Biochemist: The target is an HTH cro/C1-type domain-containing protein from the Terrabacteria group.

Target sequence: MELSIHERLKDLRVERGLTLEQLAEQTHLSKSALGSYEAEDFKDISHYALIKLAKFYGVTVDYLLGVAETKSHPNALSAPPLTASPVFANG

Starting binder: SNLNEPRKFSVVDASSDYSEVKEPVIELVKNFEGSAIELAEKFAELVKEKLDVDEIEDIEIDVDDEGIISIDVDYILDGKKAFSETYIEPVN

Computed backbone of the complex, before any changes:
């Protein structure tokens, strides 16, 4: 599935059964801004809002931006040491 | 209430459909001392002045769990809905 950031944000909200108003209340972001972020014609999301939404939904910023295809890697943030055991990285 | 308490603020981040209001908003915050409610009213005045908007539809203020204040100004420009949102924090 090749989803834009606008579609990913909308899908995440709908999956949780939230209205825009409920999302605004729970994230402390404006309803109008959230509606605009989910609209195809919006060009920018503030970095602060993007981070809050990622934290709220439990996904990575990379997923929201379409850089990563998975929402979260439960242990990916604790990646093996960069002192590079390729065996760890491949295992 | 914290929103009525006079104080100084700094900008955490901003987003706007029209980039020409961003720097004026930052400068306004740097030179402002007063309540967050008063600051929100000044943002709306600034948007009207800089963009010559058709209408200001709404001004919204919210505070998150970390104490970051969001101020959103919703307006109509050229028959289309638009917004400018600014995130601020108190500096005292």
């Amino acid at each position: 599935m090749e989803l834009s950031i606008h579609e990913r944000l909308k899908d995440l909200r709908v999956e949780r059964g939230l209205t825009l108003e409920q999302l605004a209340e729970q994230t402390h972001l404006s309803k109008s801004a959230l509606g605009s972020y989910e609209a195809e014609d919006f060009k920018d999301i503030s970095h602060y809002a993007l981070i809050k939404l990622a934290k709220f939904y439990g996904v990575t910023v990379d997923y929201l931006l379409g850089v990563a295809e998975t929402k979260s890697h439960p242990n990916a943030l604790s990646a093996p040491p960069l002192t590079a055991s390729p065996v760890f990285a491949n295992g | 209430s914290n929103l009525n308490e006079p104080r100084k603020f700094s900008v955490v981040d901003a987003s706007s459909d029209y980039s020409e209001v961003k720097e004026p908003v930052i400068e306004l915050v740097k030179n402002f001392e007063g309540s967050a409610i008063e600051l929100a009213e000044k943002f709306a005045e600034l948007v009207k002045e800089k963009l010559d908007v058709d209408e200001i539809e709404d001004i919204e203020i919210d505070v998150d769990d970390e104490g970051i204040i969001s101020i959103d100004v919703d307006y109509i420009l050229d028959g289309k809905k638009a917004f400018s949102e600014t995130y601020i924090e108190p500096v005292n």

Structural biologist: All structures and binding effects here are computed from modelled interfaces, not measured.

Biochemist: Say we put D62->Y/E66->D into the binder. D62, on strand 2, hydrogen-bonds to and packs against target H28, while loop residue E66 has no steady contact. Gain, loss, or no real change?

Structural biologist: A predicted loss. The variant has no reliable placement on the target. Losing the bond to H28 may matter, but the mutations cannot be separated.

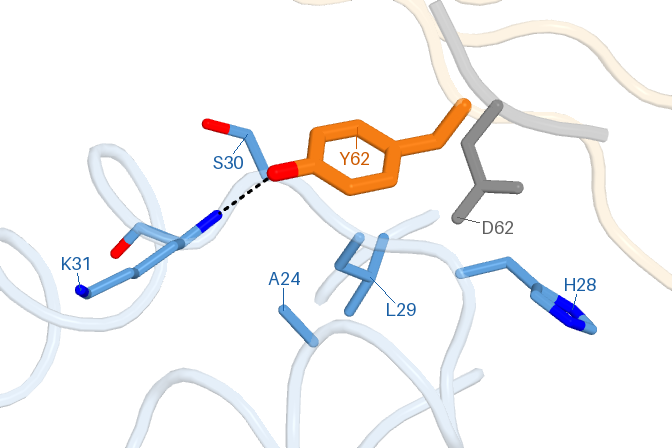
D62->Y near target H28, L29 and S30, with the old side chain gray, the new one orange and target residues blue. Throughout, dashed lines are the polar contacts of just the one model drawn; only those that persist from model to model count as bonds in the text.

Biochemist: True or false: D62->R/D72->P would favor binding. Binder D72, on strand 3, rests against target S30.

Structural biologist: False; it is predicted to disfavor binding, and the docking is uncertain. Arginine reverses the charge beside target H28 and proline tends to disrupt strands, so either could be responsible.

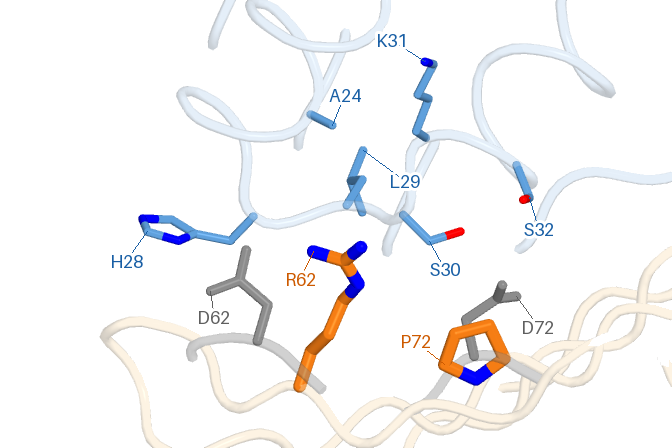
D62->R/D72->P near target H28, S30 and S32.

Biochemist: Binder Y87, on strand 4, packs against target L29 and Y48. Briefly, Y87->F and binding?

Structural biologist: Predicted to improve, so this becomes the parent. F87 keeps both contacts, though binder S70 loses its hydrogen bond to the target H28 backbone. This greasy patch probably suits a ring with no hydroxyl to bury.

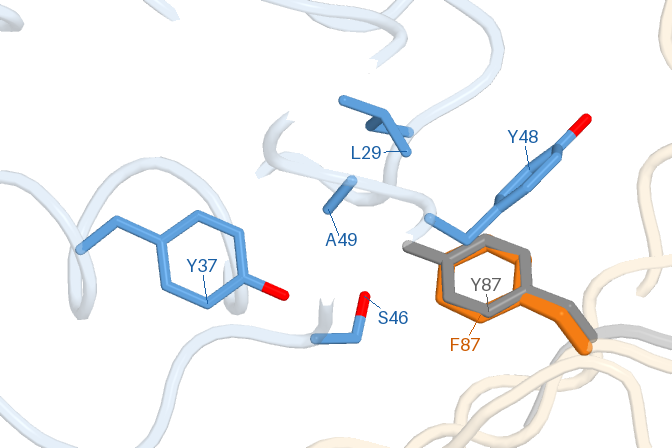
Y87->F near target L29 and Y48.

Biochemist: In this parent, strand 1's S15 hydrogen-bonds to target Y37 and the D44 backbone and touches S46; strand 3's I68 packs on target Y48. Statement: S15->T/I68->V would impair recognition. True?

Structural biologist: Not true; predicted recognition improves, and both mutations carry forward. T15 bonds to target D44 and packs on S46, while V68 still meets Y48. Binder D13 gains hydrogen bonds to target S46 and H47. Threonine may steady the strand, though this pair alone cannot assign credit.

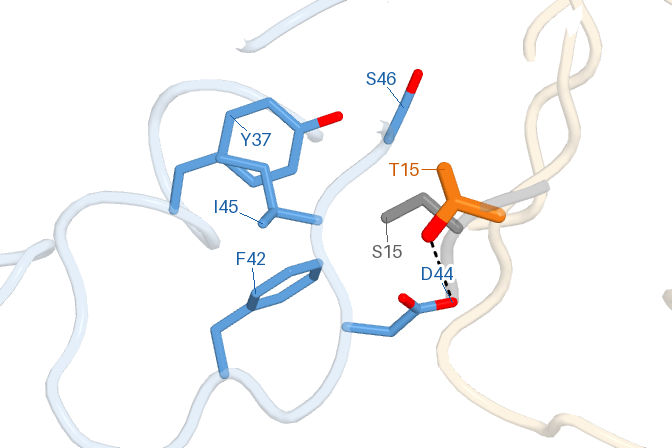
S15->T near target Y37, D44 and S46.

Biochemist: Would reverting with T15->S, at that contact with target D44 and S46, strengthen the grip?

Structural biologist: No, the modelled grip weakens, so T15 stays. Serine bonds to the target D44 backbone but no longer packs on S46, and binder D13 loses its new bonds. With V68 unchanged, threonine's methyl group appears to matter, perhaps by filling space and favoring a strand conformation.

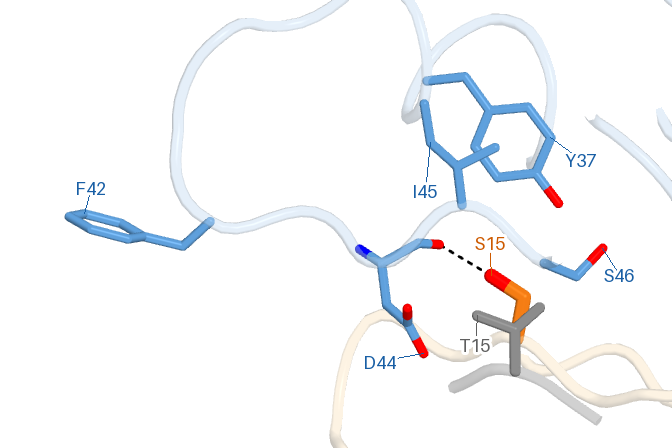
T15->S near target Y37, D44 and S46.

Biochemist: Binder loop residue D17 has no steady contact, and V63, on strand 2, bonds through its backbone to target H28. Is D17->M/V63->Y going to bind worse?

Structural biologist: Yes, far worse in the prediction. M17 makes no lasting contact, Y63 only grazes target H28, and the salt bridge from binder K22 to target D44 disappears. The bulky tyrosine may shift the strand, though M17 could contribute.

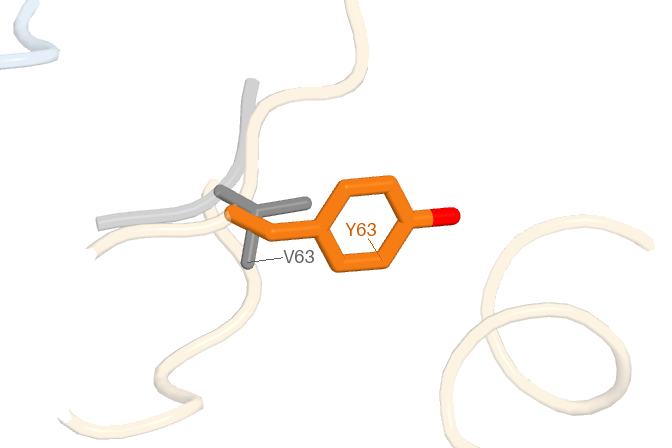
V63->Y, with no target residue near enough to be drawn.

Biochemist: Say we introduce A14->M/Y18->S. Strand 1's A14 just brushes target D44, and loop residue Y18 has no steady contact. Gain, loss, or no real change?

Structural biologist: A large predicted gain, giving a new parent. M14 only skims target D44 and S46, and S18 has no steady partner. Binder T15 gains bonding and packing with target Y37, and E85 packs on target S30, while D13 loses some contact with target H47. The mutated residues' own contacts don't explain the gain, so it may be indirect.

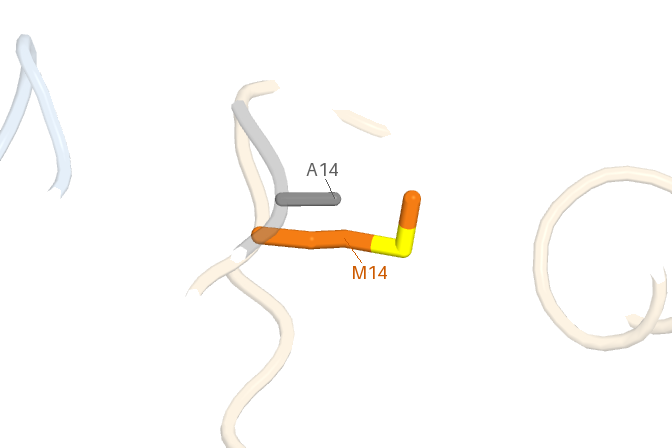
A14->M, with no target residue within drawing range.

Biochemist: On binder strand 4, E85 touches target S30 and bonds to its backbone, while F87 packs on target L29 and Y48. True or false: E85->L/F87->A would favor binding.

Structural biologist: False; predicted binding falls sharply. L85 touches S30 without the hydrogen bond, and A87 reaches only Y48. Binder D13 also loses its bonds to the target backbone. Removing either the polar partner or the ring could be costly.

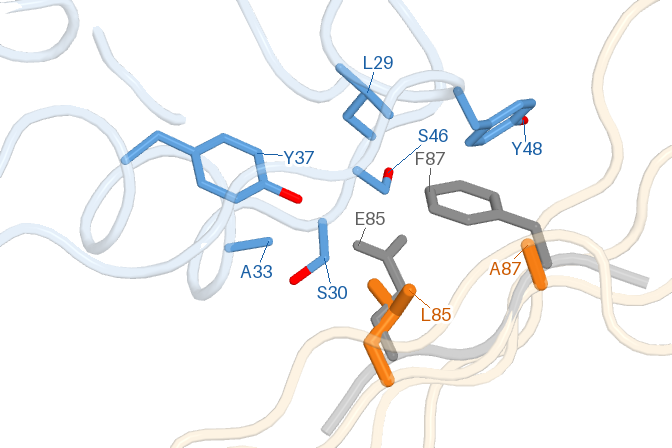
E85->L/F87->A near target L29, S30 and Y48.

Biochemist: Briefly, M14->I/D62->Y and binding? M14 skims target D44 and S46, and D62 bonds to target H28.

Structural biologist: Greatly impaired, by prediction, so the parent stands. I14 has no steady contact, and Y62 lies against target H28 and S30 without the hydrogen bond. Binder D13 lets go of target Y48. Every replacement of D62 so far fares worse, suggesting aspartate suits the histidine, but each comes with another mutation.

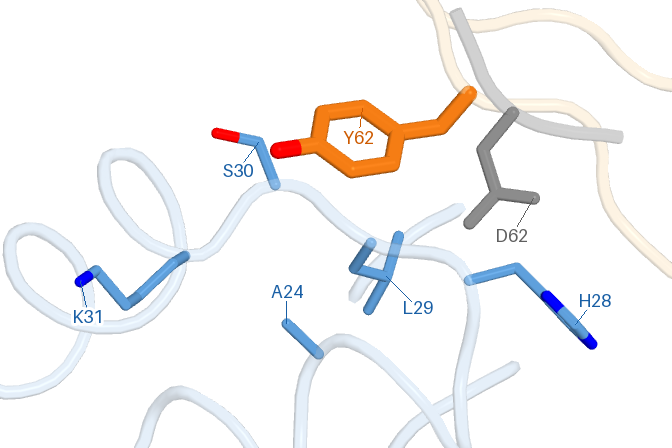
D62->Y near target H28 and S30.

Biochemist: Statement: F87->I, replacing the ring against target L29 and Y48, would impair recognition. True?

Structural biologist: True, predicted recognition suffers badly. I87 keeps Y48 but misses L29, as alanine does, and binder D13 and T15 lose contacts with target S46. Hydrophobicity alone seems insufficient; a flat ring probably spans this patch better.

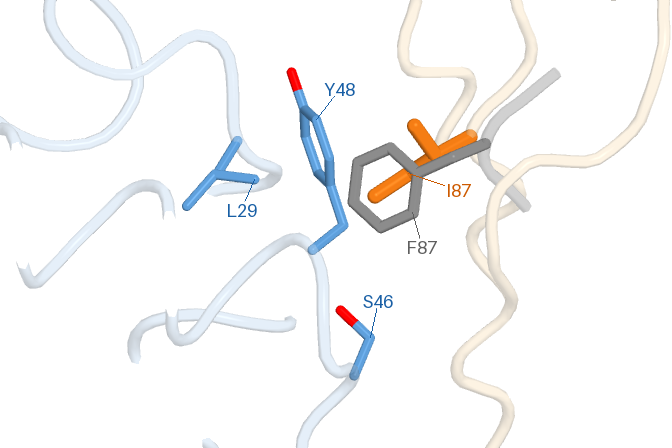
F87->I near target L29 and Y48.

Biochemist: Binder D13, on strand 1, hydrogen-bonds to target S46 and the backbone of H47 and Y48. D72 now bonds to target S30. Would D13->N/D72->Q strengthen the grip?

Structural biologist: No, the predicted grip is much weaker, with no dependable pose. Both carboxylates become neutral amides. D13 may cap the target's helix beginning near H47, a job asparagine would do less well, but its share is not isolated.

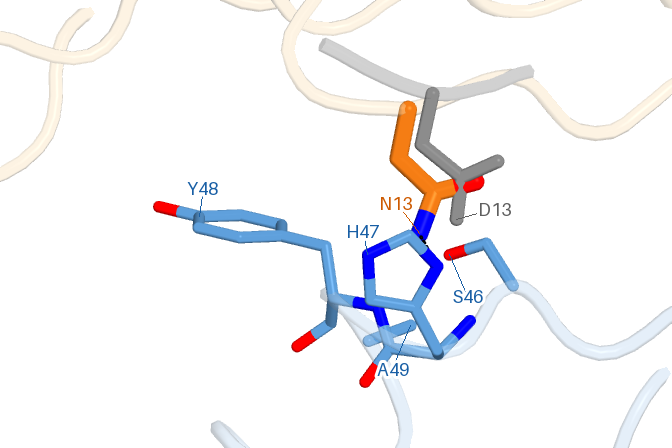
D13->N near target S46, H47 and Y48.

Biochemist: Is D72->H alone, at that bond to target S30, going to bind worse?

Structural biologist: Yes, the model has it far worse. H72 packs on target S30 and A33 but forms no hydrogen bond, and binder T15 loses its hold on target Y37 and the D44 backbone. New bonds elsewhere don't compensate. A short acceptor seems to suit S30, consistent with the proline and glutamine variants.

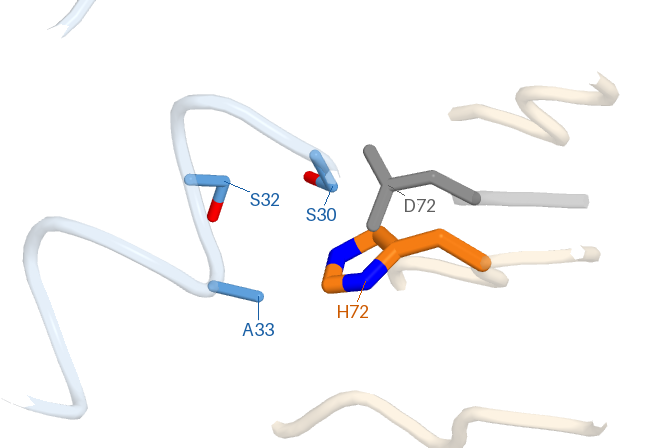
D72->H near target S30, S32 and A33.

Biochemist: Say we make D13->K/F83->L. D13 holds target S46, H47 and Y48; strand 4's F83 covers target S32, A33, S36 and F42. Gain, loss, or no real change?

Structural biologist: A large predicted loss, and the binder's position is uncertain. Lysine cannot accept hydrogen bonds from backbone amides, and leucine offers less surface than phenylalanine. Either might explain it.

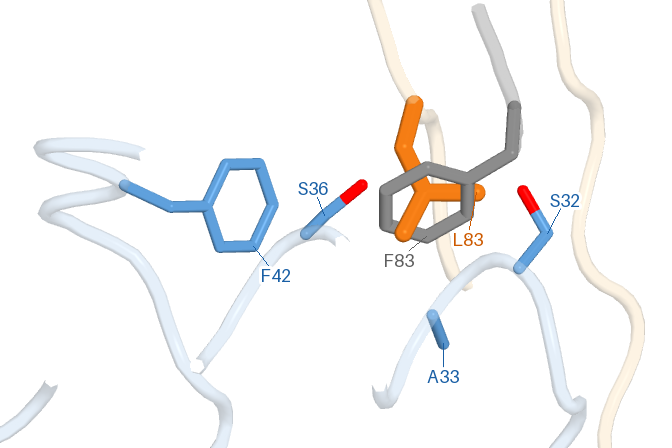
F83->L near target S32, A33, S36 and F42.

Biochemist: Strand 1's S16 bonds through its backbone to target D44, and binder E66 now grazes target Y48. True or false: S16->A/E66->A would favor binding.

Structural biologist: False; it is predicted to disfavor binding strongly, with no trustworthy pose. Alanine could keep a backbone bond, so the contacts leave this unexplained.

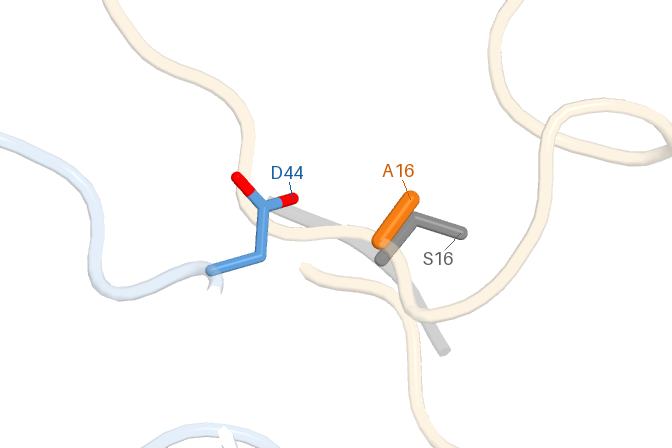
S16->A near target D44, with the variant laid onto the parent's pose.

Biochemist: Binder D74, on strand 3, hydrogen-bonds to target S32. Briefly, D74->G and binding?

Structural biologist: Severely impaired in the model. G74 has no steady contact, and binder D13 and T15 lose bonds to target S46 and Y37 respectively, despite new contacts elsewhere. Glycine removes the acceptor for S32 and probably loosens the strand.

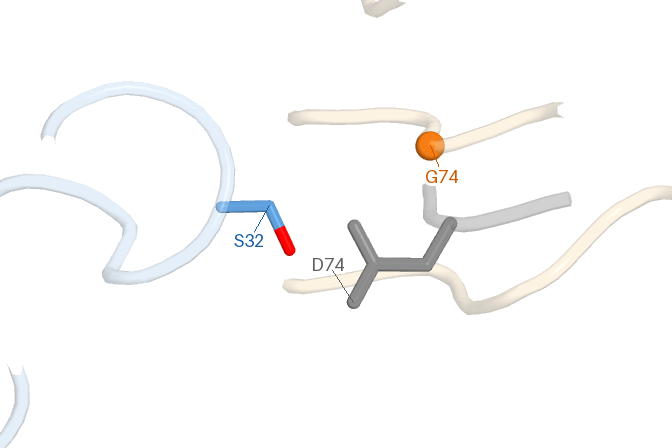
D74->G near target S32.

Biochemist: Strand 3's S70 scarcely reaches target H28, and E85 bonds to the target S30 backbone. Statement: S70->L/E85->P would impair recognition. True?

Structural biologist: True, predicted recognition drops steeply. L70 packs on target L29 and S30, and P85 on target A33, but E85's bond is gone, as are binder T15's to target Y37 and D44. Proline may distort the strand, or leucine may crowd the interface.

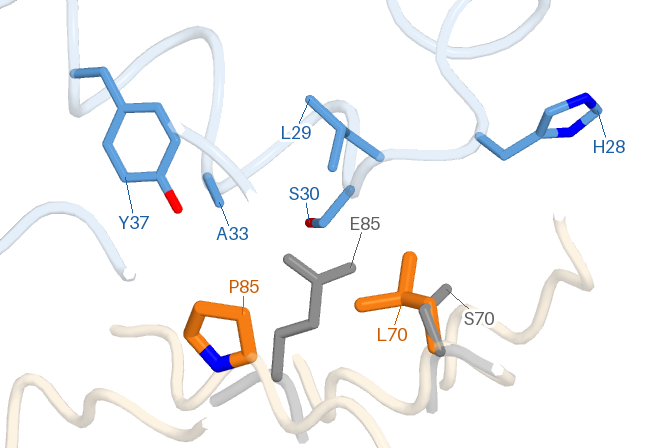
S70->L/E85->P near target L29, S30 and A33.

Biochemist: Which design comes out best overall?

Structural biologist: The parent carrying A14->M/S15->T/Y18->S/I68->V/Y87->F. It is predicted to bind far better than the starting binder, with a confidently modelled interface.

Its sequence is: SNLNEPRKFSVVDMTSDSSEVKEPVIELVKNFEGSAIELAEKFAELVKEKLDVDEIEDIEIDVDDEGVISIDVDYILDGKKAFSETFIEPVN

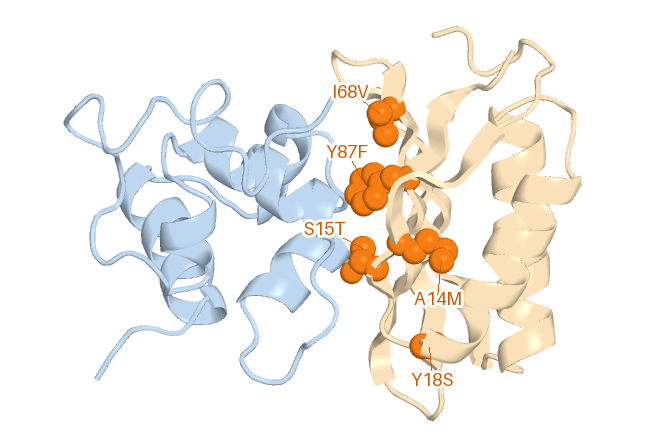
The final complex, target pale blue and binder pale orange, with side chains that differ from the start as orange spheres.

Biochemist: So what does this target want from a binder?

Structural biologist: The predictions favor a sheet that combines aromatic packing with short polar side chains. Single mutations support phenylalanine at 87 against target L29 and Y48, threonine at 15 by target Y37, D44 and S46, and aspartates at 72 and 74 for target S30 and S32.

Paired mutations suggest keeping binder D13 at target S46 through Y48, D62 and V63 at H28, E85 at S30, and F83 over A33 and F42. M14 and S18 are favored together, for unclear reasons. Binder V12 and V68 also pack on target Y48, while D64 and K22 form salt bridges with target K52 and D44 respectively, though their individual worth is untested.

The predictions argue against losing the ring at 87, putting proline or glycine in these strands, and trading the interface's acidic hydrogen bonds for bulkier packing.